Designing a minibinder for a Legionellales HPt domain-containing protein

Target sequence: MSHTKPPIDWSHCLQRCNNNATLAHDLLNMLAKELPQNKLAIQQAQKESSNANLQQHIHKLHGACACCGADSLQRMLAQLENKLSQQQTLSQQTINALLDEIDRTLLAIQTTSYLSAAS

Starting binder sequence: SSEEEKREARERLERMPPEERELIERFLRRYGLEDQIENLVSFVEGMGEGEEGLEEMEEALEELEAEEEEEEEEQ

Predicted starting complex, target first:
């Protein structure tokens, strides 16, 4: 039973980009290029127990997701950023869930971006 | 709340490094994304921490503009 929204809703991505499909594709592709680097940075910050670095990387990724319409990842990042701003520590289980959501988002971008060519 | 977010985003835009500000202004002017200004500011801030990130975004925008010009010339 799935109760999670898909990571990418192409209609929402188009709406955010004023129905410019080429722009929406380019922004999603830029996000996809950053996701593996963001995973590594988040893993390193967690290994170092650096909540400051973790917050910086989560904030950076949150901004990119907000622009692109990566809604599910954006919501998770916003919740985690709030916890970090209150100086709470993120458990490894929470970090693993974030890393899995990044992977889901990357796959969804690769699957979704071809749909604009069929207009 | 979205009007306040847009006002804050424009204040952040004025305080950003010139390269980041110019990039956002090109997106707004070219594609009419003023309803998304707070998201664009956040996107550039999120991706623009290094020169390579800003260069990549700038190259993508130039490619978009070149593609539109080529389509006009072919007609």
């Amino acid at each position: 039973m799935s109760h999670t929204k898909p990571p990418i809703d192409w209609s929402h991505c188009l709406q955010r980009c004023n129905n410019n499909a080429t722009l929406a594709h380019d922004l999603l592709n830029m996000l996809a290029k950053e996701l593996p680097q963001n995973k590594l940075a988040i893993q390193q910050a967690q290994k170092e127990s650096s909540n400051a670095n973790l917050q910086q990387h989560i904030h950076k990724l949150h901004g990119a997701c907000a622009c692109c319409g990566a809604d599910s990842l954006q919501r998770m990042l916003a919740q985690l950023e709030n916890k970090l701003s209150q100086q709470q520590t993120l458990s490894q289980q929470t970090i693993n869930a974030l890393l899995d959501e990044i992977d889901r988002t990357l796959l969804a971008i690769q699957t979704t971006s071809y749909l604009s060519a069929a207009s | 709340s979205s009007e306040e977010e847009k006002r804050e985003a424009r204040e952040r835009l004025e305080r950003m490094p010139p390269e980041e500000r110019e990039l956002i202004e090109r997106f707004l002017r070219r594609y009419g994304l003023e309803d998304q200004i707070e998201n664009l500011v956040s996107f550039v801030e999120g991706m623009g921490e290094g020169e390579e990130g800003l260069e990549e975004m700038e190259e993508a925008l130039e490619e978009l503009e070149a593609e539109e010009e080529e389509e006009e010339e072919e007609q």

All structures and binding changes here are computed predictions, and none has been confirmed by measurement.

Are F27S, L40V, F43Y and E68Q together likely to harm binding?

Result: Yes, they are likely harmful, and the starting binder remains the parent sequence. Originally, binder F27 rests on target L23, binder L40 on target C67, and binder F43 on target M30, A64, C67 and C68, while binder E68 makes no lasting contact. The mutant cannot be placed reliably. Smaller or more polar side chains may suit these hydrophobic contacts poorly.

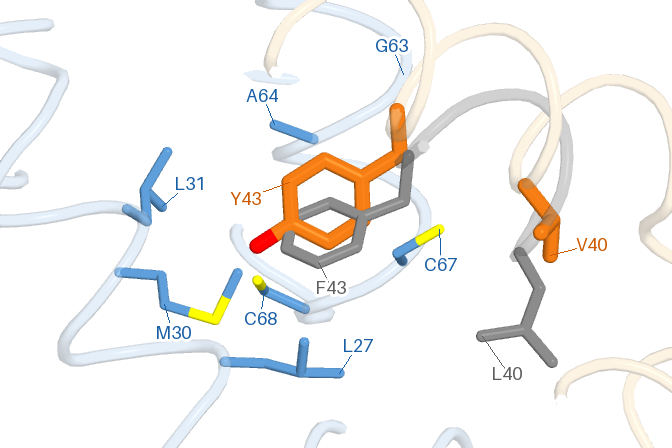
Binder F43Y and L40V near target M30, A64, C67 and C68, with old side chains gray, new ones orange and target residues blue. These views use one predicted model apiece and draw its polar contacts as dashes; the discussion ignores those that don't recur across predictions.

Are Y31M, S42Q, M47Q and L64M predicted to be tolerated without loss of affinity?

Result: No, predicted affinity falls, and the parent stays. In the parent, binder Y31 touches target L23 and forms a backbone hydrogen bond with target N18. Binder S42 grazes target G63, binder M47 meets target M30, and binder L64 meets target T22 and L23. With no dependable model of the mutant complex, the cause remains open.

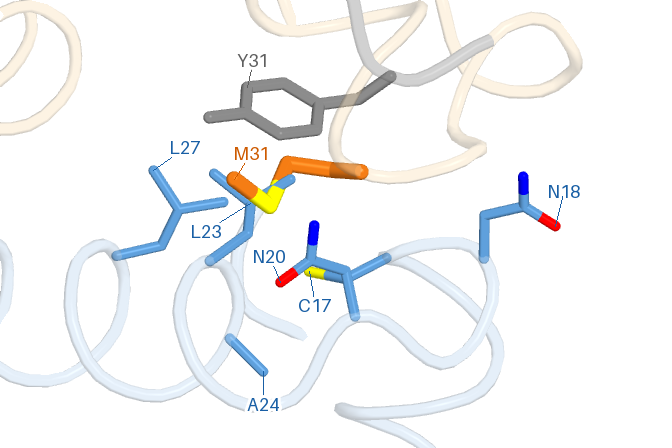
Binder Y31M, overlaid on the parent's pose, near target N18, N20 and L23.

Does G46V strengthen or weaken the modelled complex?

Result: It greatly strengthens the modelled complex and gives a new parent sequence. Glycine on binder helix 3 hardly reaches target K60, whereas valine sits against target E34, K60 and A64, probably filling empty space. Binder Q36 also gains a hydrogen bond to the backbone of target R16, and binder E56 reaches target K33.

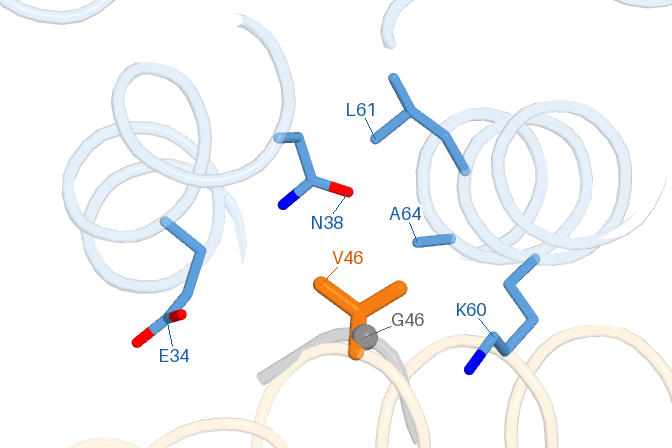
Binder G46V near target E34, K60 and A64, with the old binder overlaid on the new pose.

Would you expect L33F and E56I to help the binder engage the target?

Result: No, they should hinder engagement, so both are dropped. Binder loop residue L33 lightly touches target R16, C17, N18 and L23, while phenylalanine settles on R16. On binder helix 4, isoleucine contacts target D26 and M30 but gives up the glutamate's salt bridge to target K33. The binder shifts, and despite some new contacts, its Y31 and G32 lose their backbone hydrogen bonds to target N18. These polar losses may outweigh the added packing.

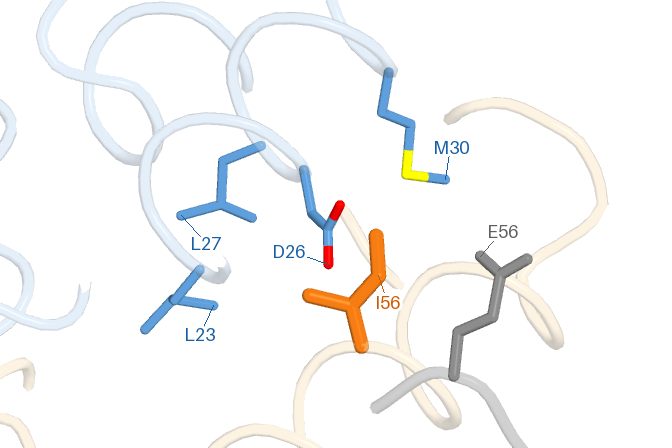
Binder E56I near target D26 and M30, with the old binder overlaid on the new pose.

What is the predicted binding outcome of A60I with L64A?

Result: A predicted improvement, and both mutations are kept. On binder helix 4, isoleucine retains the alanine's contact with target D26 and adds target M30, while L64A gives up target T22 and L23. Binder F27 leaves target L23, and binder E63 no longer crowds the like-charged target D26. Extra hydrophobic packing or reduced repulsion could explain the gain.

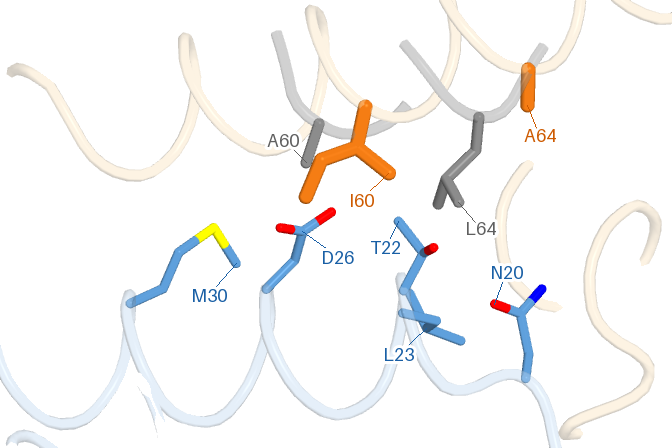
Binder A60I and L64A near target T22, L23, D26 and M30.

Are I24T, G32Q, S42F and M57L likely to be harmful to binding?

Result: No, they are likely beneficial, and all four join the parent sequence. On binder helix 3, serine at 42 meets target K60 and G63, whereas phenylalanine spreads across target H59, H62, G63 and A66. Binder position 24 stays out of contact, position 57 stays on target M30, and position 32 goes from a backbone hydrogen bond with target N18 to a light touch. The broad ring over a small glycine and alanine is a plausible contributor, though it is not tested alone.

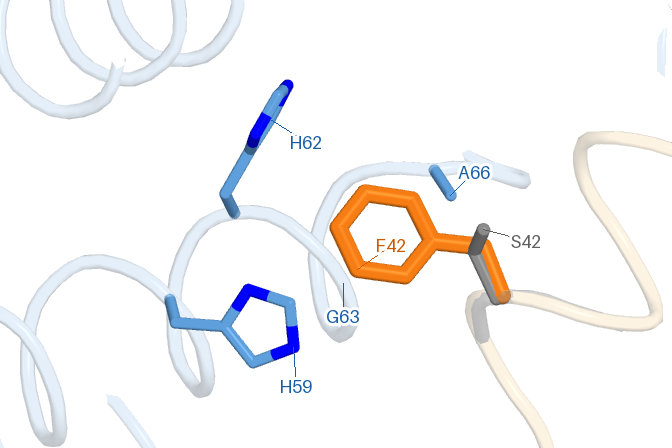
Binder S42F near target H59, H62, G63 and A66, with the old binder overlaid on the new pose.

Does the model tolerate F43L and I60M without loss of affinity?

Result: Yes, predicted affinity is about unchanged, and the parent is retained. Leucine at binder position 43 keeps target M30, A64 and C67 but loses target L27. Methionine at binder position 60 keeps target D26 and adds L27 and M30, so one hydrophobic side chain may compensate for the other.

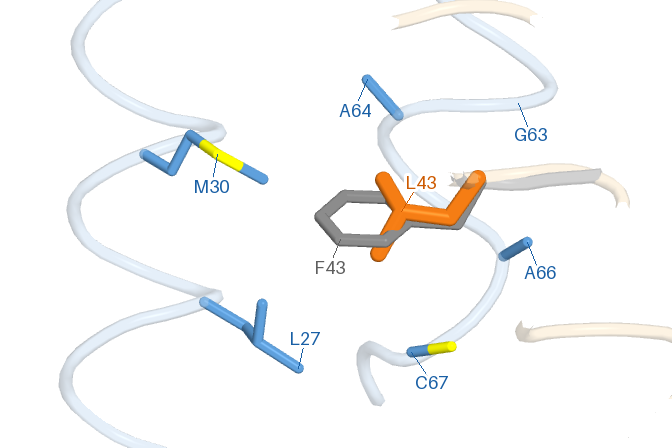
Binder F43L near target L27, M30, A64 and C67.

Do F27M, L33N, N39D and V46G strengthen or weaken the predicted complex?

Result: They greatly weaken the predicted complex and are discarded. In the parent, binder F27 contacts target L23, binder L33 target C17, binder N39 target A66, and binder V46 target K60 and G63. No reliable pose emerges for the mutant. Undoing the favorable G46V probably contributes, though the other mutations may too.

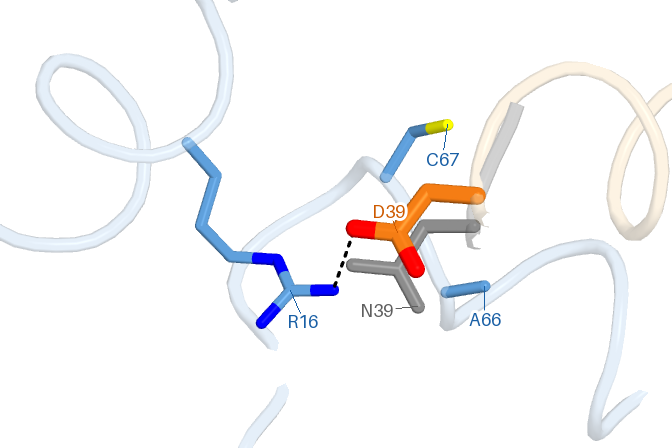
Binder N39D near target R16, A66 and C67.

Would you expect L40Q to help engagement?

Result: No, it should hinder engagement severely, so leucine stays. On binder helix 3, leucine lies against target C67, while glutamine instead hydrogen-bonds to the backbone of target R16. The new bond apparently cannot make up for the lost hydrophobic contact.

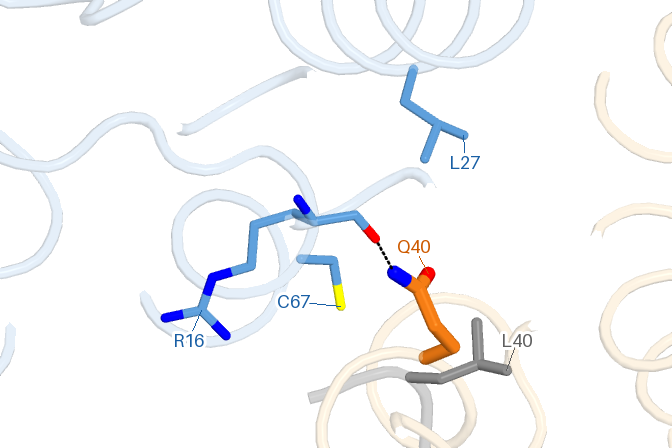
Binder L40Q near target R16, L27 and C67.

How is binding predicted to respond to R30V with E63K?

Result: Predicted binding improves, making this design the parent sequence. Neither residue at binder position 30 holds a target contact. On binder helix 4, E63 lies near the likewise negative target D26, whereas lysine only brushes target T22. Binder I60 also picks up target M30. Relief of charge repulsion is a reasonable explanation, although R30V cannot be ruled out.

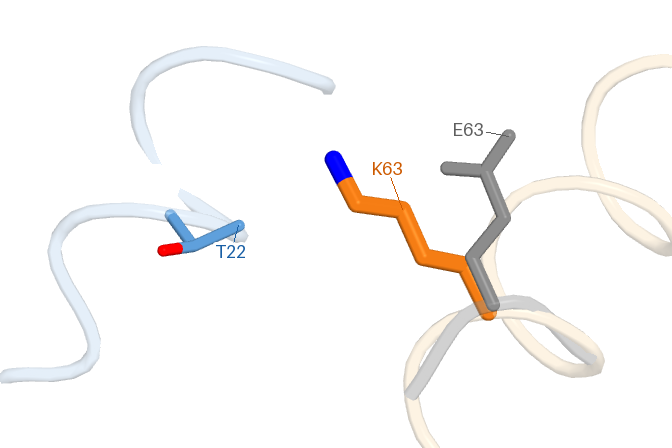
Binder E63K near target T22.

Are Q36P and F42Q likely to harm binding?

Result: Yes, they are likely very harmful, and neither is kept. Proline in the binder loop loses the glutamine's contact with target R16. Glutamine at binder position 42 trades target H59, H62, G63 and A66 for C67. The binder moves, making new hydrogen bonds but losing those to target N18. Loss of the ring and a stiffer loop could both matter.

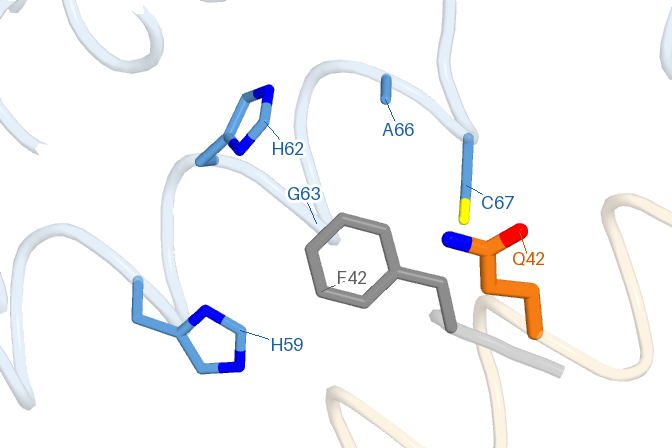
Binder F42Q near target H59, H62, G63, A66 and C67.

Are N39T and F43I predicted to be tolerated?

Result: No, much predicted affinity is lost, and the parent stands. Binder position 39 moves from target A66 to R16, and isoleucine at 43 keeps target L27 and C67 but loses M30 and A64. Binder L40 also leaves target C67, and binder F42 leaves target H59 and H62. Both new side chains branch close to the backbone, which may disturb how helix 3 sits.

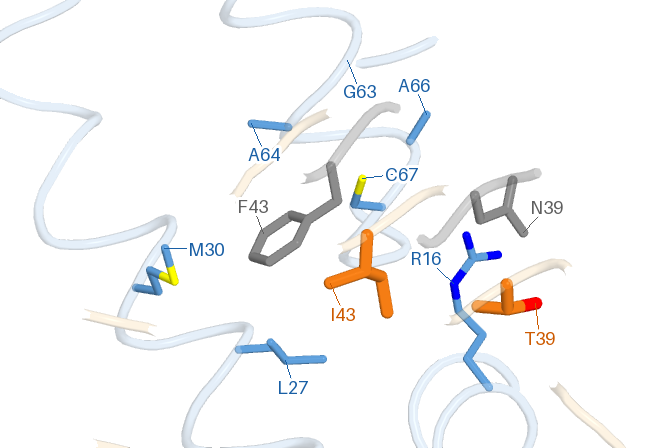
Binder F43I and N39T near target R16, L27, M30, A64 and C67.

Do L33T and F42T strengthen or weaken the modelled complex?

Result: They weaken it sharply in the model and are not carried forward. Binder T33 only skims target C17, where leucine fits closely, and binder T42 loses all the ring's contacts. The backbone hydrogen bonds from binder Y31 and Q32 to target N18 also vanish. Threonine is probably too short and polar for one or both sites.

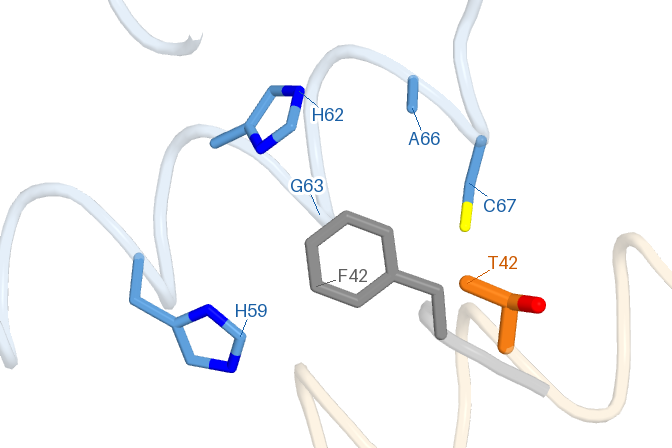
Binder F42T near target H59, H62, G63 and A66.

Would you expect Y31W, F42N, I60L and K63A to help engagement?

Result: No, they should hinder it greatly, leaving the parent unchanged. Binder W31 keeps target L23 but loses N20 and the hydrogen bond to N18. Binder N42 retains only target G63, binder L60 keeps target D26 but loses M30, and binder A63 no longer reaches target T22. Contact shrinks at all four sites, so none can be singled out.

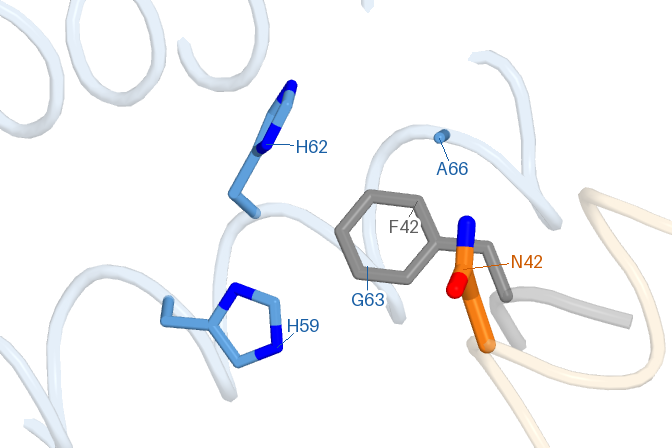
Binder F42N near target H59, H62, G63 and A66.

What is the predicted binding outcome of F42Y with F43E?

Result: A large predicted reduction, so both phenylalanines stay. In the parent, binder F42 covers the patch around target G63, and binder F43 meets target L27, M30, A64 and C67. The mutant's placement is uncertain. Putting a charge against that hydrophobic surface is probably costly, and the tyrosine's own effect is unknown.

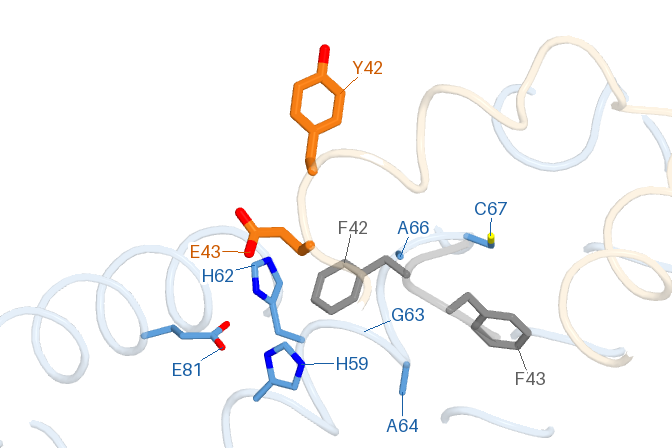
Binder F43E and F42Y, overlaid on the parent's pose, near target H62, G63, A64 and C67.

Is Y31R likely to be harmful to binding?

Result: Yes, it is likely very harmful and is not adopted. Tyrosine on binder helix 2 lies against target N20 and L23, with a backbone hydrogen bond to target N18. Arginine yields no trustworthy pose. Since the designs with methionine or tryptophan here also fare worse, tyrosine's particular shape may matter.

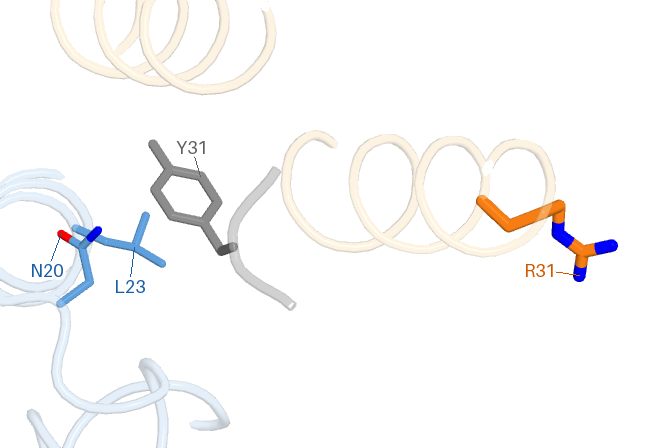
Binder Y31R, overlaid on the parent's pose, near target N20 and L23.

The best design carries I24T, R30V, G32Q, S42F, G46V, M57L, A60I, E63K and L64A. It has a confidently modelled interface and is predicted to bind far better than the starting binder.

Final binder sequence: SSEEEKREARERLERMPPEERELTERFLRVYQLEDQIENLVFFVEVMGEGEEGLEELEEILEKAEAEEEEEEEEQ

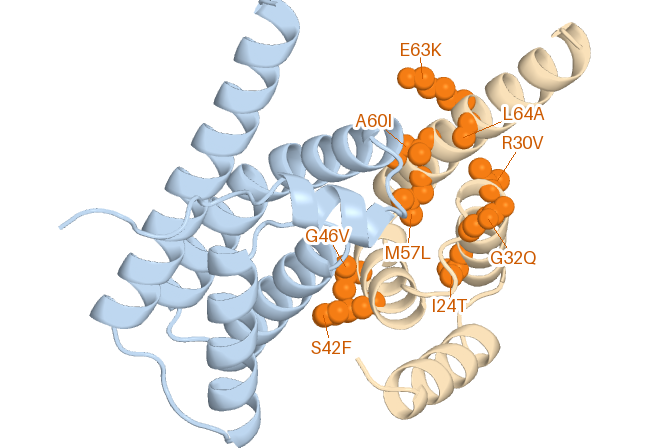
The final complex, with the target pale blue, the binder pale orange and side chains that differ from the start as orange spheres.

The predictions favor a hydrophobic face on binder helix 3: leucine at 40 against target C67, phenylalanine at 42 across target H59, H62, G63 and A66, phenylalanine at 43 on target L27, M30, A64 and C67, and valine at 46 by target K60 and G63. Leucine can serve at 43 when paired with methionine at 60. Binder M47, L57 and I60 add hydrophobic contact around target M30.

Around this core, the predictions favor binder Y31 on target N20 and L23, backbone hydrogen bonds from binder Y31 and Q32 to target N18, binder L33 on target C17, binder Q36 on target R16, and a salt bridge from binder E56 to target K33. They argue against glutamine at binder position 40, glycine at 46 and arginine at 31. Less certainly, since these changes come in groups, they also disfavor small or polar residues at binder positions 33, 42 and 43, and a negative charge beside target D26.